The starting design is a 76-residue minibinder against a fibronectin type-III domain-containing protein from Acidobacteriota.

Target sequence: MATKVSLGFAKLSDMELDNFAQSVVDALTGNATYPQPPVTLANLQAAKDDFTTKLAAAQVGGPADTAAKNNSRQTLVGMLRQVAIYVQMNCNNDVALLLGSGFQAQNVNNAQVPLTRPEGLVIKNGTSGQLVARVNPVKNTSMYEGRAKDDTGDWQPSIFTGDSQHIIFNGLTPGKTYTVQVRALGGSTGQSDWSDPSSHMAM

Starting binder: SDKELAKRVSALYAELQEKGYSQEEIFRRVNELAKANGKQLQESEKDPEGLDDFTAAEKRLGKFLQIIFSFMRYLQ

Backbone model:
């Protein structure tokens, strides 16, 4: 079972959430694993600071102050959820890297393993000039690279996708036979060998 | 080279993020740069693993993040 980022922060008390958000900002600052969060650390810090201010005002204020604090909380949690997506996609299925983001883990996965070459390559026709390849999923893969060469040996542009079942080669010449290979690509684990080749005529 | 492309993709991502582009728009611009260099990124029909507890909109964000950052790591 893959390591998952916990979303439990959405249920924290206001004070716990305030501290948690700061710990995430601090953990991501200068963190080489997570260089470009989809919410900038400056914006995350600003949302946390706004929440801190609104929380203090709500402790001594009335219903309007509580509503302002709740709105600020909702914004902060939304930003944290976006950052959590980013961490999930970039922790390379490594619990230590996940925890290094300041987030908590929900499940513990198997140990990190080398990427294996894809097996079960099947090619079929899509729309005119299109071949669709699929392979059996490779564990711990972050994406797949597909390549195709025509019957003269010229390689087409490589295809990069996260979807092992829909590796799509467009702009092929109907009537020509293409030889396709696929490999698995990981973050820190490098890349697999190319699959066994398989050939198919574009239509 | 792939290392030069990696620098260009990273710089483009940072610029567009600062200008407020959505991750889908950034994906499209990164893909244009990739195509100019003999590579093509493809949007996945399936959601990324590990996002079961996220909304549909958040899972769509995850699709673009997965391929953009996996591609950047690959190029390095």
């Amino acid at each position: 079972m893959a390591t998952k980022v916990s979303l439990g922060f959405a249920k924290l008390s206001d004070m716990e959430l305030d501290n948690f958000a700061q710990s995430v900002v601090d953990a991501l600052t200068g963190n080489a694993t997570y260089p470009q969060p989809p919410v900038t650390l400056a914006n995350l810090q600003a949302a946390k600071d706004d929440f801190t201010t609104k929380l203090a005002a709500a402790q001594v204020g009335g219903p309007a102050d509580t509503a302002a604090k709740n709105n600020s909380r909702q914004t902060l949690v939304g930003m944290l959820r976006q950052v959590a997506i980013y961490v999930q996609m970039n922790c390379n299925n490594d619990v230590a890297l996940l925890l290094g983001s300041g987030f908590q883990a929900q499940n513990v996965n198997n140990a990190q393993v080398p990427l294996t070459r894809p097996e079960g390559l099947v090619i079929k026709n899509g729309t005119s000039g299109q071949l669709v390849a699929r392979v059996n999923p490779v564990k711990n893969t972050s994406m797949y690279e597909g390549r195709a060469k025509d019957d003269t040996g010229d390689w087409q542009p490589s295809i990069f996708t996260g979807d092992s079942q829909h590796i799509i080669f467009n702009g092929l010449t109907p009537g020509k036979t293409y030889t396709v290979q696929v490999r698995a690509l990981g973050g820190s684990t490098g890349q697999s060998d190319w699959s066994d080749p398989s050939s198919h005529m574009a239509m | 080279s792939d290392k030069e492309l990696a620098k260009r993709v990273s710089a483009l991502y940072a610029e567009l993020q600062e200008k407020g582009y959505s991750q889908e728009e950034i994906f499209r611009r990164v893909n244009e740069l990739a195509k100019a260099n003999g590579k093509q990124l493809q949007e996945s029909e399936k959601d990324p693993e590990g996002l079961d507890d996220f909304t549909a909109a958040e899972k769509r964000l995850g699709k673009f993040l997965q391929i953009i950052f996996s591609f950047m790591r690959y190029l390095q």

All structures and effects reported here are computed predictions, not measurements.

The binder spans two surfaces. Its short strand, K39 to Q42, pairs backbone to backbone with target S158 and F160, while the end of its third helix covers target M143, F160 and L185. On the target's helical side, the binder's long loop and the earlier part of that helix lie over R81, I85, Y86 and M89. Binder helix 1 meets the target loop around Q36.

Each variant mutates the baseline, meaning the best binder so far.

## Variant 1: G50→D

Loop residue G50 only grazes target K4 and Q88. Aspartate here is predicted to hurt binding and is dropped. D50 rests against target Q88, so the contacts do not explain the loss; the loop may need glycine's flexibility.

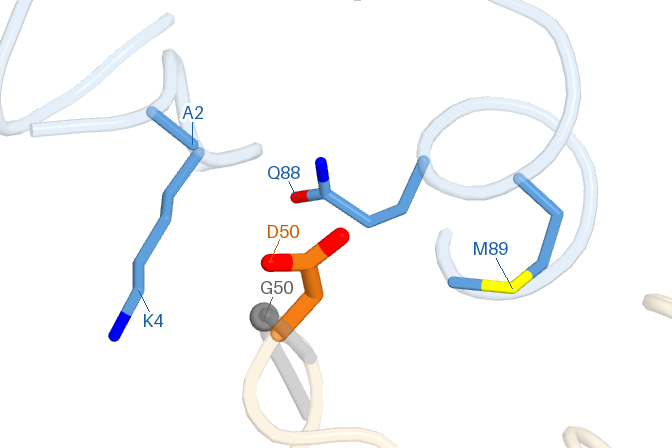
G50→D near target K4 and Q88, with the old residue gray, the new one orange and target residues blue. Dashes in these pictures mark polar contacts in a single prediction; the text counts only contacts that most of the models share.

## Variant 2: E58→M and F69→Y

In helix 3, E58 forms a salt bridge with target R81 and touches I85, while F69 lies against target Q36 and Y86. The predicted verdict is strongly unfavorable. No reliable pose emerges. Losing the charge pair is a plausible cause, though the added hydroxyl could contribute.

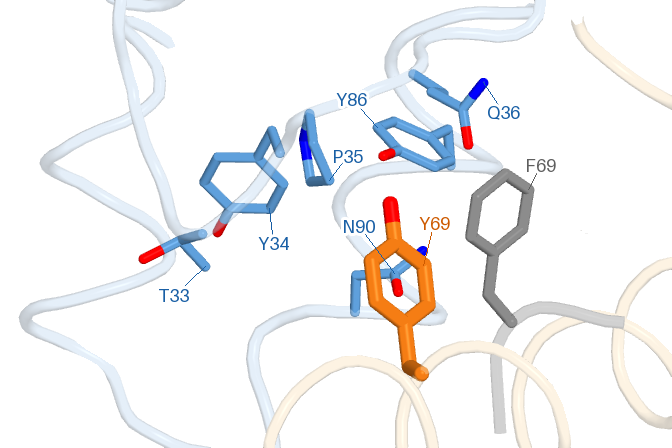
F69→Y overlaid on the earlier pose, near target Q36, Y86 and N90.

## Variant 3: F54→I

F54 reaches from the loop to target L7, R81 and I85. The variant is predicted to engage the target less strongly than the baseline. I54 just brushes target L7, and binder L51 loses target M89. A shorter, branched side chain probably cannot fill the ring's space.

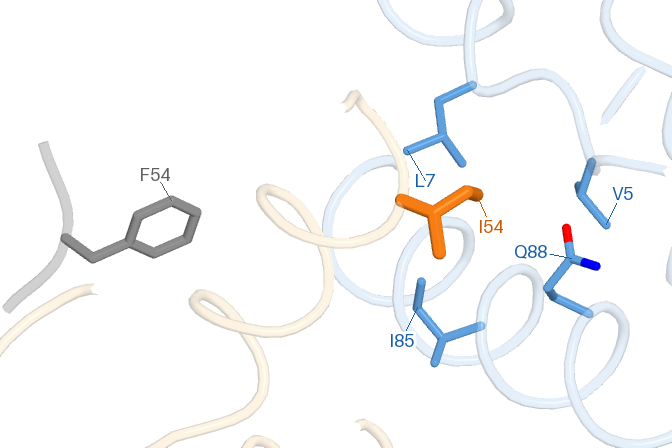
F54→I near target L7 and I85, with the old binder overlaid on the new pose.

## Variant 4: S70→G and Y74→F

Both helix 3 residues touch target M143, and Y74 also covers target F160 and L185. Modelled in complex, this variant appears to bind more strongly, and it becomes the baseline. F74 keeps target F160 and L185, G70 has little contact, and binder D52 gains a salt bridge to target K4. Shedding hydroxyls may suit this nonpolar patch, but neither mutation can be credited alone.

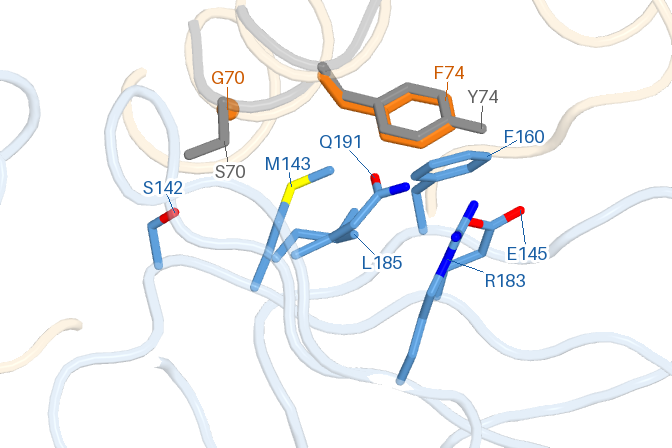
S70→G and Y74→F beside target M143, F160 and L185.

## Variant 5: S10→D and L65→Q

S10 in helix 1 hydrogen-bonds to target Q36, and L65 in helix 3 sits among target P38, I85 and Y86. The pair sharply weakens predicted affinity. Both new residues make only glancing contact, and binder F69 loses target Q36. Glutamine probably suits the hydrophobic site poorly, although the lost hydrogen bonds may matter too.

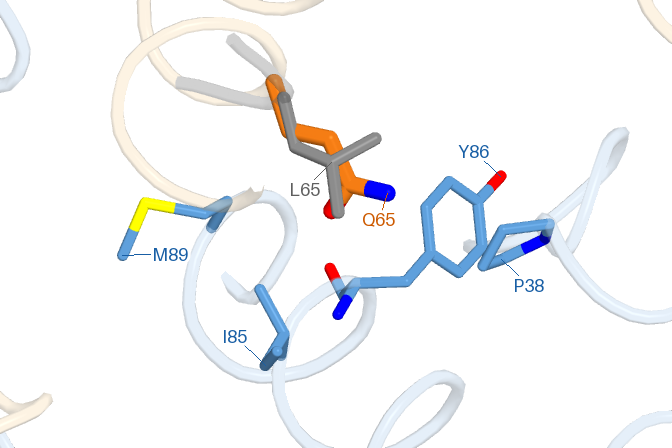
L65→Q among target P38, I85, Y86 and M89.

## Variant 6: Q42→G and F71→V

Strand residue Q42 lies against target I159 and I168 and hydrogen-bonds to F160, T161 and I168. F71 in helix 3 touches target F160. These mutations are expected to weaken binding greatly. The binder cannot be placed with confidence, perhaps because both remove bulk around the strand pairing.

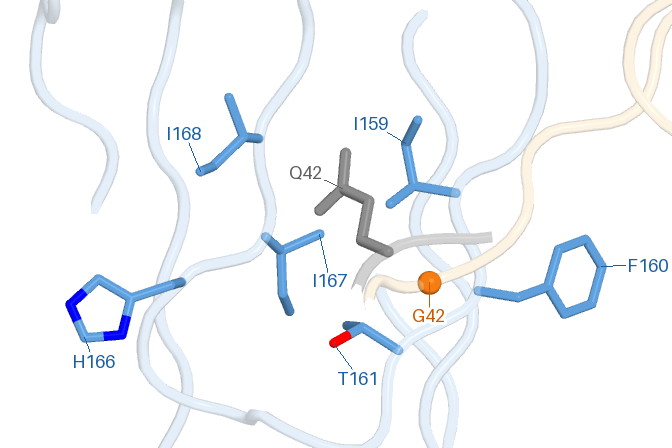
Q42→G overlaid on the earlier pose, near target I159, F160 and I168.

## Variant 7: D53→S and E58→R

Loop residue D53 pairs with target K4 and hydrogen-bonds through its backbone to target R81, the salt bridge partner of binder E58. Evaluated together, the mutations badly hurt predicted binding. There is no dependable pose, but removing two acids and setting arginine beside target R81 likely spoils the charge match.

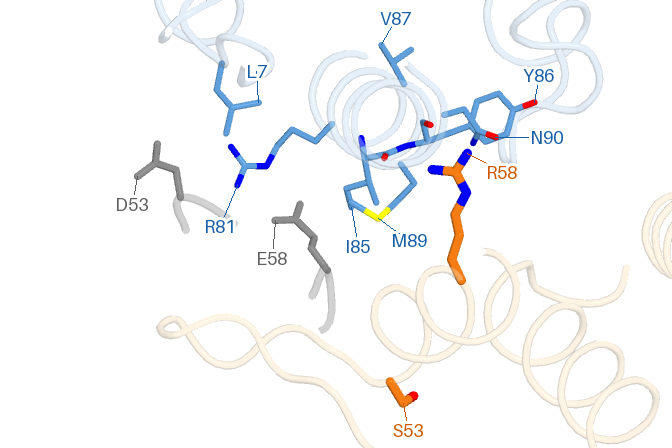
D53→S and E58→R overlaid on the earlier pose, near target L7, R81 and I85.

## Variant 8: Q42→M and D53→Q

Q42 hydrogen-bonds to the backbone of target I168, and D53 holds target K4 and R81. The computed verdict is heavily unfavorable. No trustworthy pose results. Methionine lacks the amide and glutamine lacks the charge, so either could be responsible.

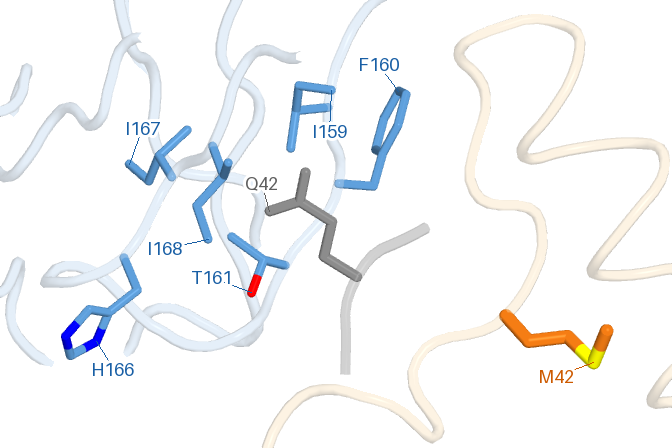
Q42→M overlaid on the earlier pose, near target I159, T161 and I168.

## Variant 9: G70→H

G70 in helix 3 scarcely reaches target M143. With histidine, the binder is predicted to engage less strongly than the baseline. Yet H70 contacts target M143 and hydrogen-bonds to target S142 and the M89 backbone. These gains do not explain the result; bulk here may carry a cost.

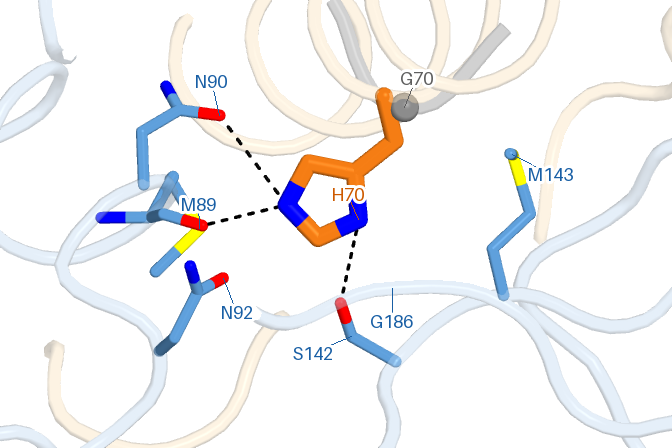
G70→H beside target M89, S142 and M143.

## Variant 10: F54→L and F69→L

F54 covers target L7, R81 and I85, and F69 covers target Q36 and Y86. As modelled, the variant seems a much weaker binder. L54 retains only target I85, while L69 trades target Q36 for M89. Binder S10 also loses a hydrogen bond to target Q36. Leucine probably lacks the ring's reach at one or both sites.

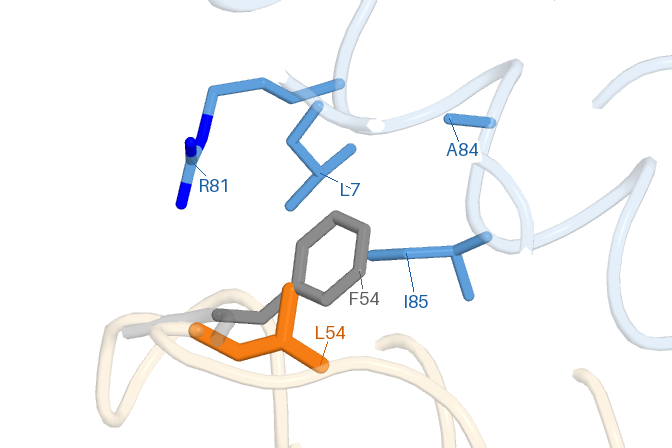
F54→L near target L7, R81, A84 and I85.

## Variant 11: D53→T

D53 links the loop to target K4 and R81. This mutation alone greatly lowers predicted affinity. T53 loses both the salt bridge and the backbone hydrogen bond, merely skimming target L7 and R81. Aspartate may supply a favorable loop shape as well as charge.

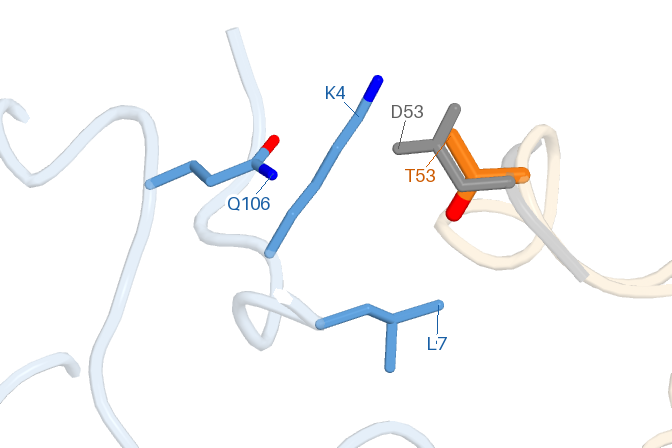
D53→T near target K4, L7 and Q106.

## Variant 12: S10→E and G70→L

S10 bonds to target Q36 through side chain and backbone, while G70 lies just within reach of target M143. The pair is expected to weaken binding substantially. E10 keeps only the backbone bond, L70 presses against target S142 and M143, and binder E45 loses target D163 and H166. The missing serine bond, crowding at position 70, or both may be responsible.

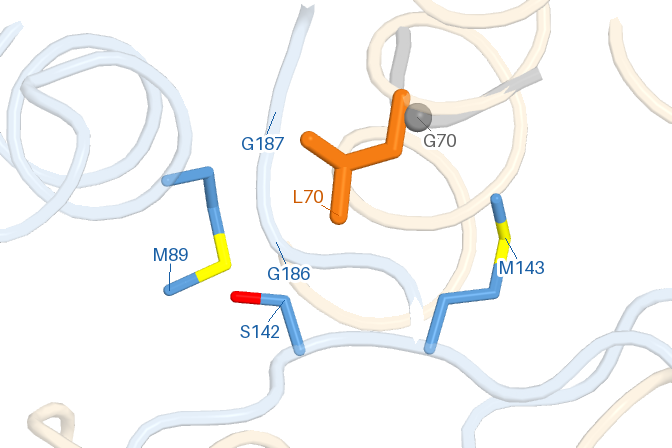
G70→L beside target M89, S142 and M143.

## Variant 13: L41→I and R73→G

Strand residue L41 rests on target F160, and R73 in helix 3 hydrogen-bonds to target N90 and touches G187. In the prediction, these mutations severely hurt binding. The pose is too uncertain to read. Glycine removes a polar contact and may loosen the helix, but isoleucine's share is unknown.

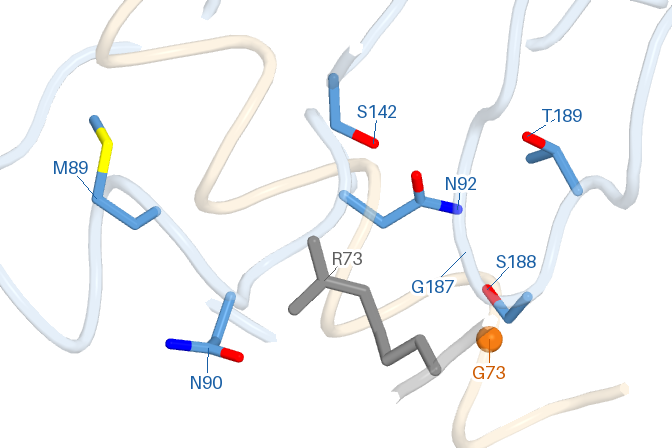
R73→G overlaid on the earlier pose, near target M89, N90 and G187.

## Variant 14: F54→Y

The F54 ring lies across target L7, R81 and I85. For tyrosine, the predicted verdict is favorable, and it joins the baseline. Y54 keeps the same partners, and the backbone of binder G50 gains a hydrogen bond to target Q88. The ring likely preserves the fit, though no hydroxyl bond appears that would explain the gain.

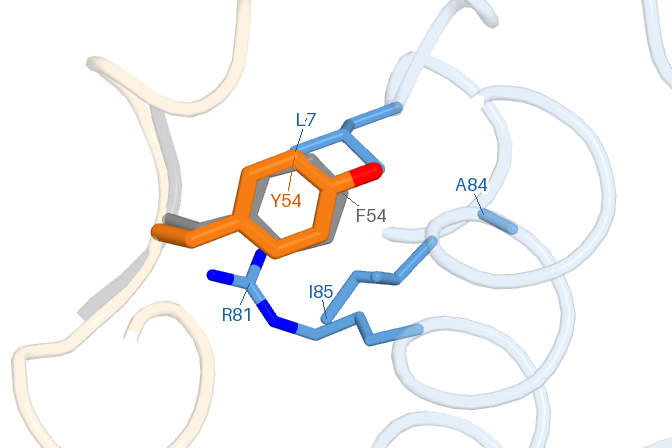
F54→Y against target L7, R81, A84 and I85.

## Variant 15: L65→T and F74→A

In helix 3, L65 touches target P38 and Y86, and F74 touches target F160 and L185. The variant is predicted to engage far less strongly than the baseline. T65 loses target P38, while A74 keeps its neighbors with a much smaller side chain. Reduced hydrophobic burial at either site is a likely cause.

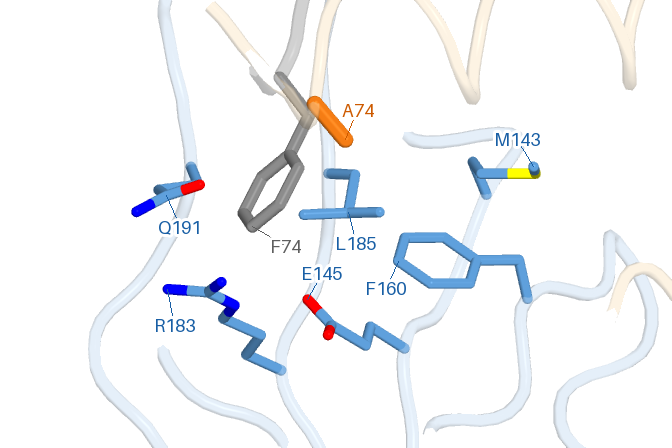
F74→A near target M143, F160 and L185.

## Variant 16: Q17→N and Q40→V

Q17 in helix 1 hydrogen-bonds to the backbone of target P37 and touches target T40. Binder Q40 pairs with target S158 and F160 and lies against I159. The modelled variant appears to be a stronger binder, and both mutations are kept. N17 bonds to the backbones of target P37 and P38, while V40 preserves the strand contacts. Valine's preference for strands may help, as may the shorter amide's fit, but their effects are not separated.

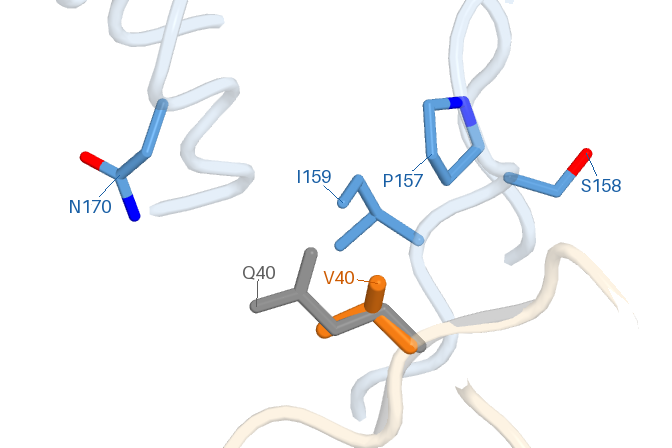
Q40→V beside target P157, S158 and I159.

## Variant 17: D52→S and E58→P

Loop residue D52 forms a salt bridge with target K4, as E58 does with target R81. The mutations are expected to weaken binding greatly. Neither new residue holds a consistent contact, the binder shifts, and its S10 loses its bonds to target Q36. Lost charge pairs and proline's distortion of helix 3 are both plausible causes.

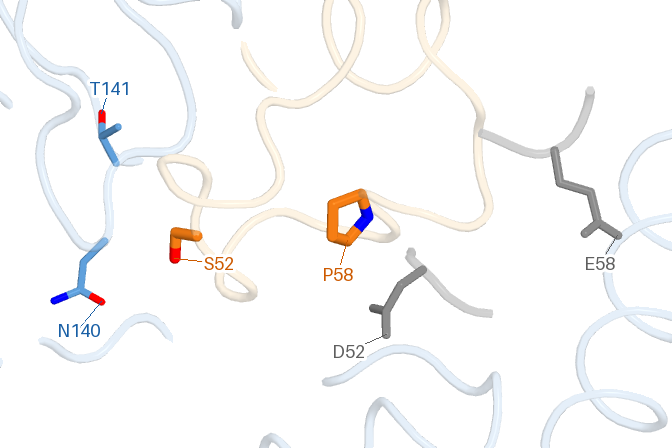
D52→S and E58→P with target N140 and T141, the old binder overlaid on the new pose.

## Variant 18: Q42→R

Q42 sits against target I159 and I168, bonding to the backbones of target F160 and I168. Arginine sharply reduces predicted affinity. No reliable pose remains, suggesting that a long, charged side chain cannot replace the neutral amide here.

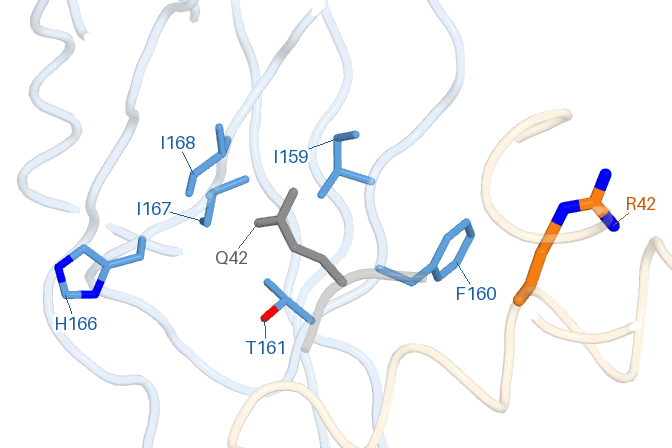
Q42→R overlaid on the earlier pose, near target I159, H166 and I168.

## The resulting design

The best design is variant 16, carrying Q17→N, Q40→V, F54→Y, S70→G and Y74→F. It is predicted to bind far better than the start, with a confidently modelled interface.

Final binder: SDKELAKRVSALYAELNEKGYSQEEIFRRVNELAKANGKVLQESEKDPEGLDDYTAAEKRLGKFLQIIFGFMRFLQ

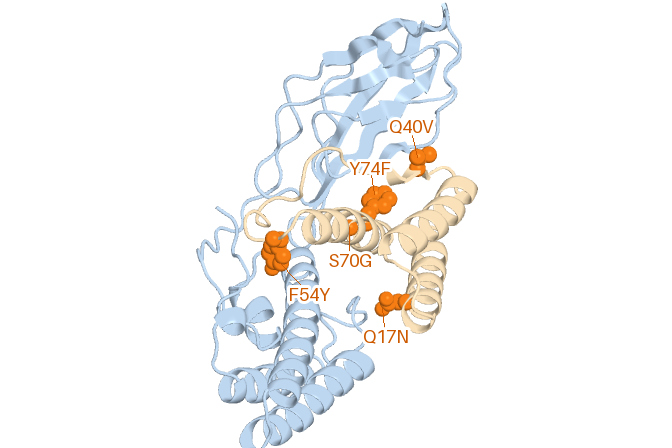
The final complex, with the target pale blue, the binder pale orange and side chains that differ from the start as orange spheres.

## What this target wants

The predictions favor a binder strand paired with target S158 to F160, with glutamine at binder position 42 reaching the backbone of target I168. Every variant replacing that glutamine loses a reliable pose, though only arginine is tested alone. Binder V40 and N17 are favored as a pair.

Facing target K4 and R81, the predictions favor acids at binder positions 52, 53 and 58, with the clearest evidence for D53. Binder position 54 does best with an aromatic ring across target L7, R81 and I85, and tyrosine outranks phenylalanine.

Along binder helix 3, the favored pattern is hydrophobic L65 and F69 over target Y86, F71 and F74 over target F160, a small residue at 70, and R73 toward target N90. In helix 1, it is S10 beside target Q36. Most of these preferences rest on paired mutations and are less certain.

The predictions argue against removing the binder's acids, shrinking its hydrophobic side chains, adding bulk at 70 or placing aspartate at 50. Those last two positions show that extra contacts need not improve predicted binding.